Designing a minibinder against a Deinococcus acetyltransferase

The target was a GCN5-related N-acetyltransferase from Deinococcus, possibly a single domain of the full protein. Its binding site combined a tyrosine-bearing loop near the start of the chain, a stretch of strand and acidic loop, and a tryptophan-containing region near the end.

Target sequence: MTLTVRRATSSDLPAILALLERAEMYTTSVTLAGDVTYLLGEVEGRPAAVLGLEYGEGAGLLRSFTVHPDDRGRGWSGRMLAEAYALLRARGCREVFLFSADEGAFWAHQGYQPVPPQELARRLPQAPQVQHALATGWLTGALAWHAPLPQ

Starting binder, 93 residues: MPKLKDLPKKSQEIMKKNRKIFFRHNKKFIKKHKNEPDFYDKFERFLFFFLGQIFTDKDEFDEVLEVFLDILEENKDSPEKLLKAIKKELGLE

This is the structural model for those sequences.
């Protein structure tokens, strides 16, 4: 089976939401409006993976990253990350950030280091996820991670 | 101490829609971390983060968060009692 990765359009939003729900992820701030990119990974036209990108000056923010539970173990999370990094490189980004609840070992293996979530918010103040975290106050409960963008 | 049933109807409806997923994440987190010395500090951060994913309105977030922070404070002696109290508050008994 071959994974194909493309940028989502507004017509893909129902498929993205269904995939996130199947993976038991929340969908509250998912938007395709504005300076936001969602990458959709498909197998024979079926949604199998999703990754959201939001932006700051010289930096990207990864969010909503999952592979459908039935499709895990096939290297597709690595494939989705590689596509995201290529897109960030093409935008001239040098760094990448993300919030997590509890995935420190995975991100440490990807070369990420913990940072204060306030530093992430300072670097990407226009990112919709950052604006959401500040508006409700959930920023203090987040773990944040940072890496230089792989070359 | 406020309970979910005492909150505005919109907050109650949002939590009703999300109660099964929220409970499953609570259960998974508690099972993974319950024997860690900083478990209760970690669980407080978990509550901020996961309820933050459910709500976009600050007042709705704050009032629901207060309910679960009170439950956490009342059940700091047993992760098992904490999980049972959360299940009861969500109406999943």
């Amino acid at each position: 089976m071959t994974l194909t990765v493309r940028r989502a359009t507004s017509s893909d939003l129902p498929a993205i939401l269904a995939l996130l729900e199947r993976a038991e992820m929340y969908t509250t701030s998912v938007t395709l409006a504005g300076d936001v990119t969602y990458l959709l990974g498909e197998v024979e036209g079926r949604p199998a993976a999703v990754l959201g990108l939001e932006y700051g000056e010289g930096a990207g923010l990864l969010r909503s990253f999952t592979v459908h539970p039935d499709d895990r173990g096939r290297g597709w999370s690595g494939r989705m990350l590689a596509e995201a990094y290529a897109l960030l490189r093409a935008r001239g980004c040098r760094e990448v950030f993300l919030f997590s609840a509890d995935e420190g070992a995975f991100w440490a293996h990807q070369g990420y280091q913990p940072v204060p979530p306030q530093e992430l918010a300072r670097r990407l103040p226009q990112a919709p996820q950052v604006q959401h975290a500040l508006a409700t106050g959930w920023l203090t409960g987040a773990l944040a991670w940072h890496a230089p963008l792989p070359q | 101490m406020p309970k979910l049933k005492d909150l505005p109807k919109k907050s109650q409806e949002i939590m009703k829609k999300n109660r099964k997923i929220f409970f499953r994440h609570n259960k998974k987190f508690i099972k993974k971390h319950k024997n860690e010395p900083d478990f209760y500090d970690k669980f407080e951060r978990f509550l901020f983060f996961f309820l933050g994913q459910i709500f976009t309105d600050k007042d709705e977030f704050d009032e629901v968060l207060e309910v679960f922070l009170d439950i956490l404070e009342e059940n700091k002696d047993s992760p098992e009692k904490l999980l049972k109290a959360i299940k009861k508050e969500l109406g999943l008994e």

All structures and outcomes here were model predictions, and none was measured. Each round made one or more substitutions in the parent, the best binder up to that point, and was compared with it.

Round 1 tried F49K in the binder's second helix, where the phenylalanine packed against target S100, A101, W138 and A142. The sequence containing F49K was predicted to bind far more loosely. No reliable complex emerged, probably because a flexible, charged lysine suited this largely nonpolar patch poorly.

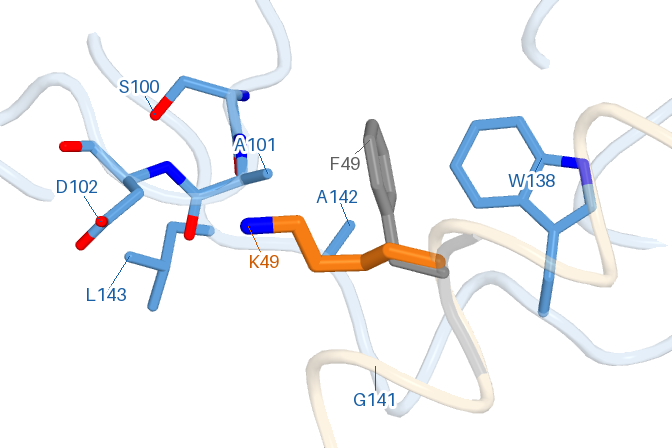
F49K laid onto the parent's pose near target S100, A101, W138 and A142, with the old side chain gray, the new one orange and target residues blue. Throughout, dashed lines are the polar contacts of just the one model drawn; the description keeps to bonds found in a majority of the models.

Round 2 tested F55S in the loop after the second helix, where F55 hydrogen-bonded through its backbone to target H132. The predicted change in binding was a large decrease. Serine kept that bond, but binder G52 lost its own to H132. The ring may have supported the loop from within the binder.

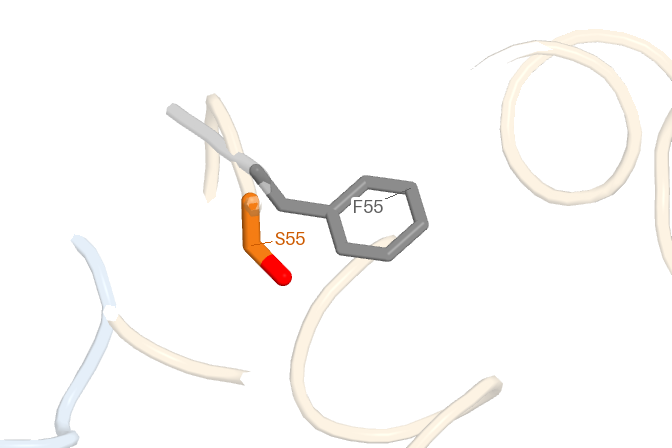
F55S, with no target residue close enough to draw.

Round 3 made F55Q at the same backbone link to target H132. Predicted binding went down sharply, and the complex could not be modelled with confidence. A longer polar side chain was apparently no better a stand-in for the hydrophobic ring.

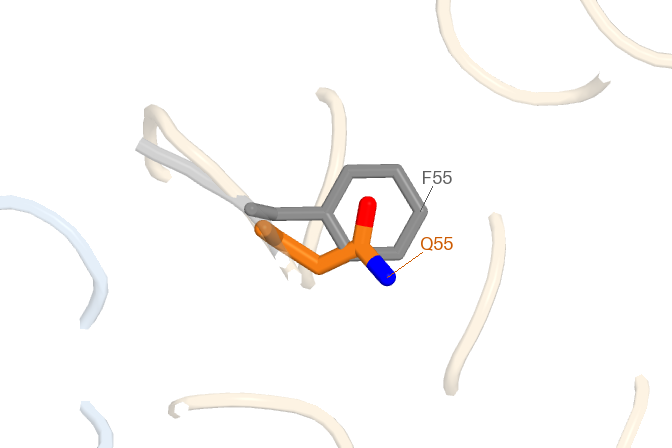
F55Q, with no target residue near enough to show.

Round 4 combined F22S+K58L+F61Y. In the first helix, the F22 backbone bonded to target Y26; in the third, K58 lay against target T136 and F61 against T136 and W138. This sequence was predicted to bind much more loosely. L58 and Y61 kept their partners, but S22 only grazed Y26, and binder F50 lost contact with it. The round could not single out a cause.

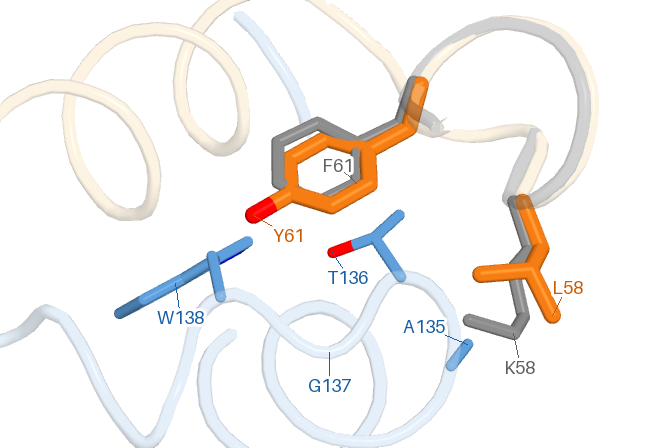
F61Y and K58L beside target A135, T136 and W138.

Round 5 took F61Y alone, altering the ring against target T136 and W138. The computed change in binding was an increase, and this design became the parent. Tyrosine preserved the packing, while binder R45 gained hydrogen bonds to the backbones of target A101 and G141. The new hydroxyl had no evident partner, so its benefit may have been indirect. Round 4's loss therefore probably involved F22S, K58L or both.

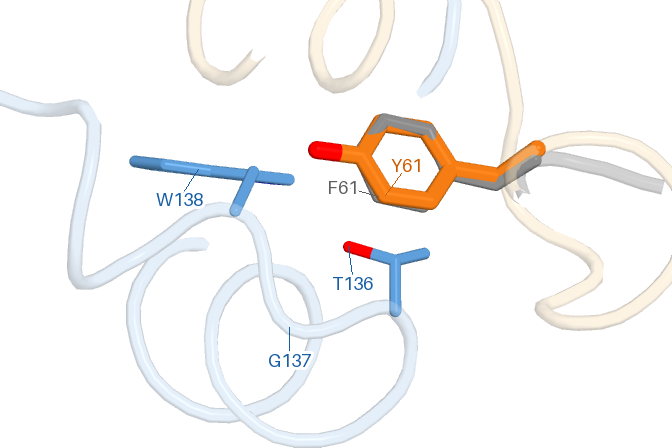
F61Y beside target T136, G137 and W138.

Round 6 introduced K58N where the lysine now only brushed target A135 and T136. Predicted binding went down. Asparagine bonded to the T136 backbone, but binder H33 lost its hold on target D102. A new hydrogen bond in one place may not have paid for a loss elsewhere.

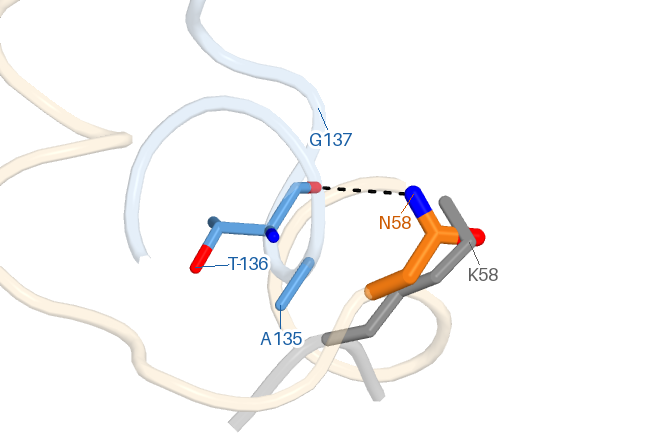
K58N near target A135, T136 and G137.

Round 7 made K42V+F49L+G52D, all in the second helix. K42 formed a salt bridge with target E103, F49 covered the patch around target W138, and G52 bonded through its backbone to target H132. The variant was predicted to bind far more loosely and had no dependable pose. Losing a charge pair, losing the ring or crowding the glycine's position could each have contributed.

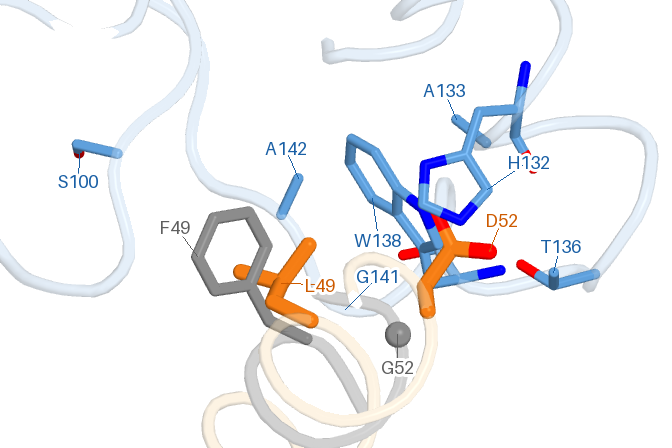
F49L and G52D laid onto the parent's pose near target S100, H132, T136 and W138.

Round 8 tried K32N+F49W+Q53L. K32, in the first helix, paired with target D102; F49 lay against target A101 and W138; and Q53 touched target Y26 and made a backbone bond with T28. The predicted change was a large decrease, again without a trustworthy complex. Tryptophan may have been too bulky, though the accompanying substitutions prevented a verdict on it.

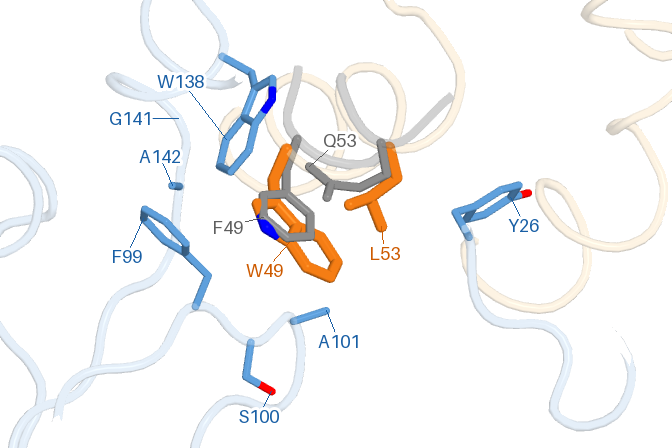
F49W and Q53L near target Y26, F99, A101 and W138.

Round 9 tested G52L, at the glycine whose backbone bonded to target H132. Predicted binding fell steeply, and no convincing pose was found. Glycine lets a backbone approach closely, and leucine probably lacked room beside target T136 and W138.

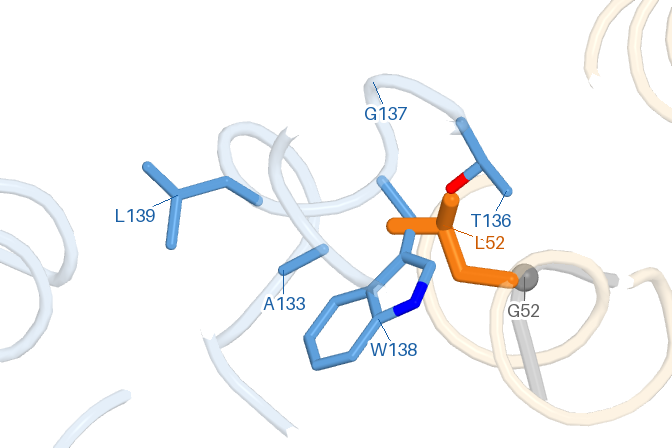
G52L laid onto the parent's pose near target A133, T136 and W138.

Round 10 combined F29Y+F50E+T56E. F29 in the first helix rested on target D102, F50 in the second on target Y26, and loop residue T56 on target T28. The sequence was predicted to bind more tightly and became the parent, retaining F61Y. Y29 stayed on D102, E50 added a hydrogen bond to its packing on Y26, and E56 reached both T28 and S29. Polar side chains plausibly suited these polar partners, though the gain belonged to the set as a whole.

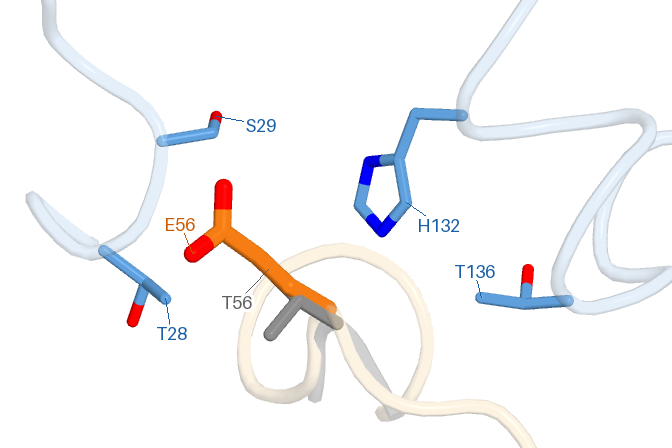
T56E near target T28, S29 and H132.

Round 11 made P8S in an early binder loop with no lasting target contact. The predicted change in binding was essentially none, and the parent was kept. Serine also stayed clear of the target, and a new backbone bond between binder E56 and target H132 brought no evident benefit.

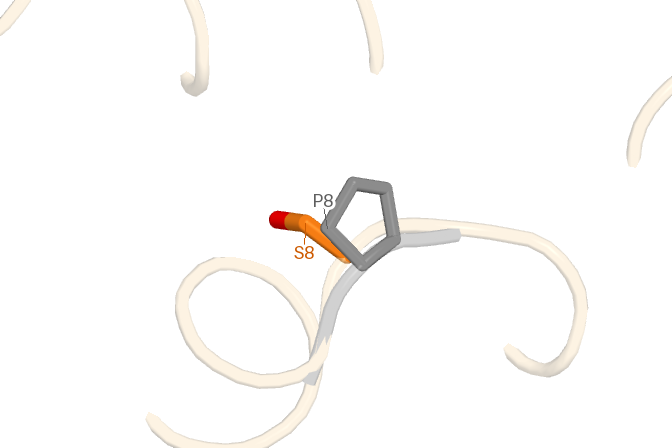
P8S, with no target residue within drawing distance.

Round 12 tried K28R in the first helix, where the lysine had no steady target partner. Predicted binding stayed put, as did the parent. Arginine only skimmed target E24, probably too lightly for the opposite charges to help.

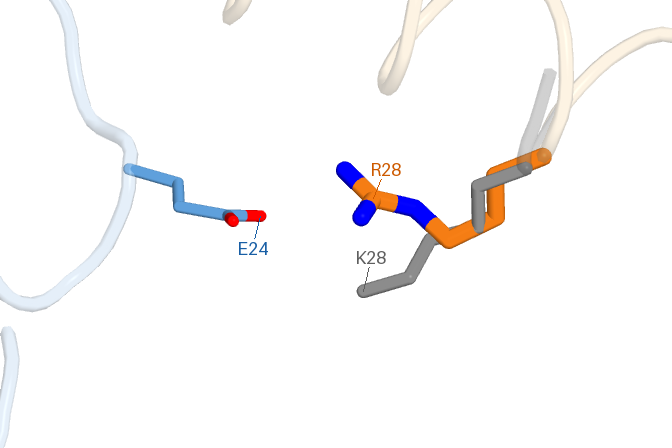
K28R near target E24.

Round 13 tested E50A, at the glutamate that packed against and hydrogen-bonded to target Y26. The variant was predicted to bind more loosely. Alanine hardly reached Y26, and binder N18 also lost contact with it, although binder H25 gained a hydrogen bond there. This suggested that E50's length, its polar tip or both were useful.

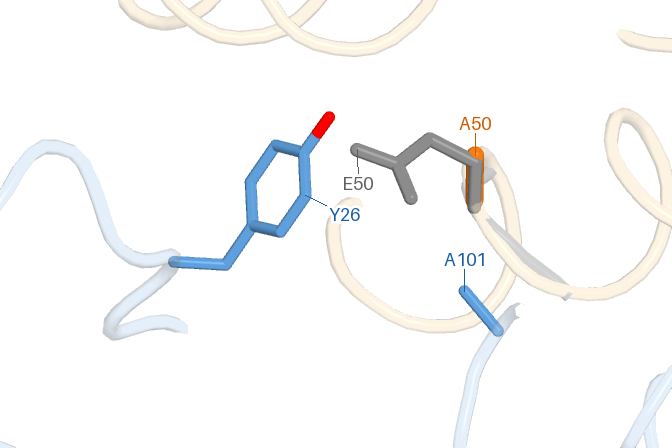
E50A near target Y26 and A101.

Round 14 made F22H+Y29Q+F48L. F22 now only grazed target Y26, Y29 lay on target D102, and F48 in the second helix lay on target G141. The computed change was negligible, so the parent remained. H22 made a backbone bond to Y26, Q29 drew back from D102, and L48 kept its packing. These positions seemed tolerant, although opposing effects could have cancelled.

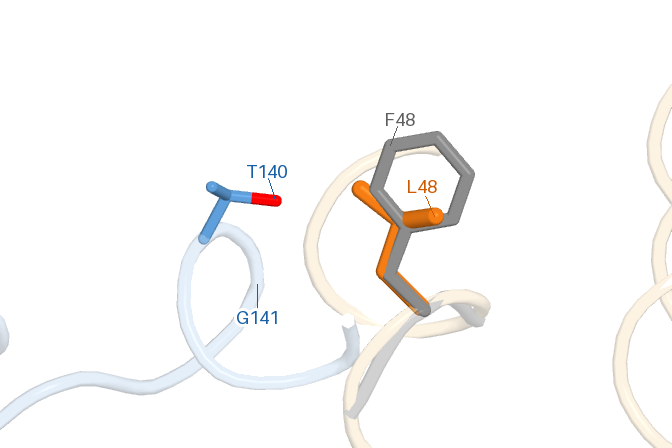
F48L beside target T140 and G141.

Round 15 introduced K58F where the lysine lay against target T136. Predicted binding went down. Phenylalanine touched the same threonine, while binder Y29 lost contact with target D102. The local contacts did not explain the result, but both this and K58N removed a positive charge that may have been helpful.

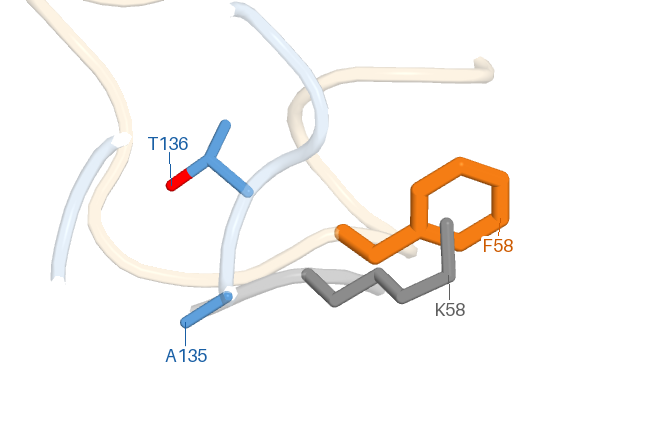
K58F beside target A135 and T136.

Round 16 combined K32R+R45L+G52Q. K32 formed a salt bridge with target D102, R45 rested on target G141, and the G52 backbone bonded to target H132. This sequence was predicted to bind more loosely. R32 and L45 had no steady contacts, while Q52 engaged target T136 and W138 in a shifted pose. Making room for glutamine may have pulled the first helix off D102, though the other substitutions could also have been responsible.

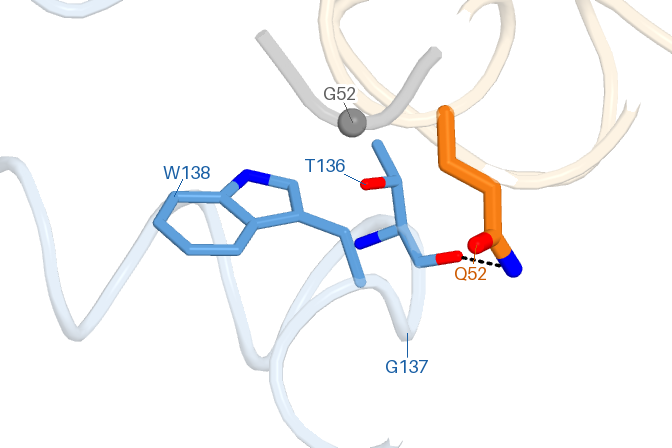
G52Q near target T136, G137 and W138.

Round 17 tried F49A, where the ring by now spanned target F99, S100, A101, W138, G141 and A142. The predicted change was a large decrease. Alanine touched only G141. Because it introduced no charge, this result, together with F49K, pointed to the ring's broad packing as what mattered.

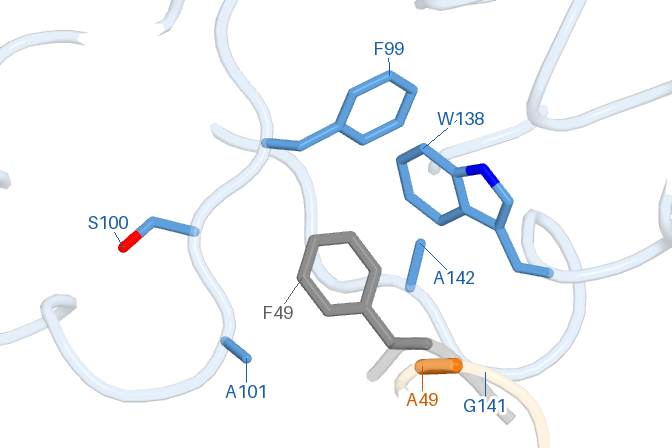
F49A near target F99, A101, W138 and G141.

Round 18 made I21V+K42N+F55R. I21 in the first helix packed against target E24 and Y26, K42 only brushed target E103, and the F55 backbone bonded to target H132. Predicted binding dropped sharply. V21 kept its partners, N42 had none, and R55 retained the H132 bond while adding one to the target T136 backbone. Losing the ring was the likeliest cause, given rounds 2 and 3, though it was not isolated here.

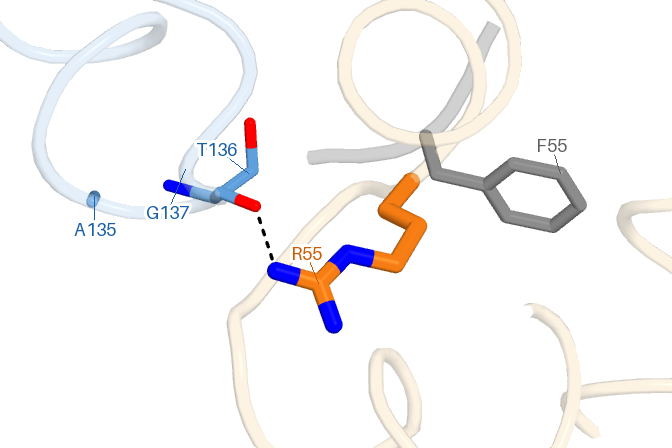
F55R near target A135, T136 and G137.

The best design overall came from round 10 and carried F29Y+F50E+T56E+F61Y. It was predicted to bind far better than the starting binder, with a confidently modelled interface.

Final binder: MPKLKDLPKKSQEIMKKNRKIFFRHNKKYIKKHKNEPDFYDKFERFLFFELGQIFEDKDEYDEVLEVFLDILEENKDSPEKLLKAIKKELGLE

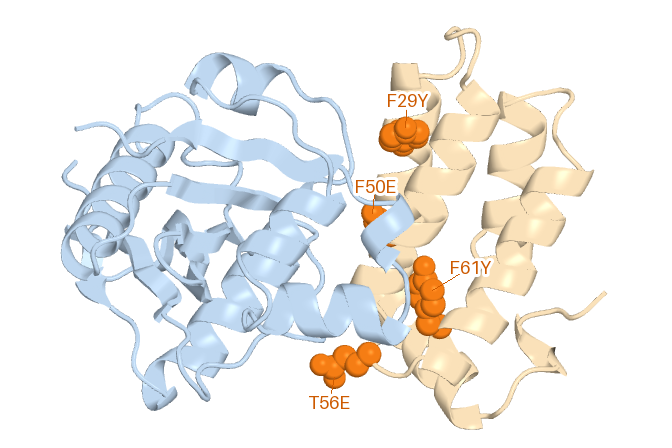
The final complex, with the target pale blue, the binder pale orange and the side chains that differ from the start as orange spheres.

The predictions favored a binder with phenylalanine at 49 to cover the target patch around A101 and W138, glycine at 52 to approach target H132, and phenylalanine at 55, probably to support the loop. At the binder's third helix, they preferred tyrosine to phenylalanine at 61 against target T136 and W138, and lysine to asparagine or phenylalanine at 58.

Around that center, the favored design met polar target residues with polar side chains: binder E50 on target Y26, E56 on target T28 and S29, R24 on target E24, and Y29, K32 and H33 on target D102. Of these, only E50 was tested alone. The predictions argued against shrinking or charging binder position 49, enlarging 52, making 55 polar or trimming 50 to alanine, and new hydrogen bonds did not rescue variants that gave up these features.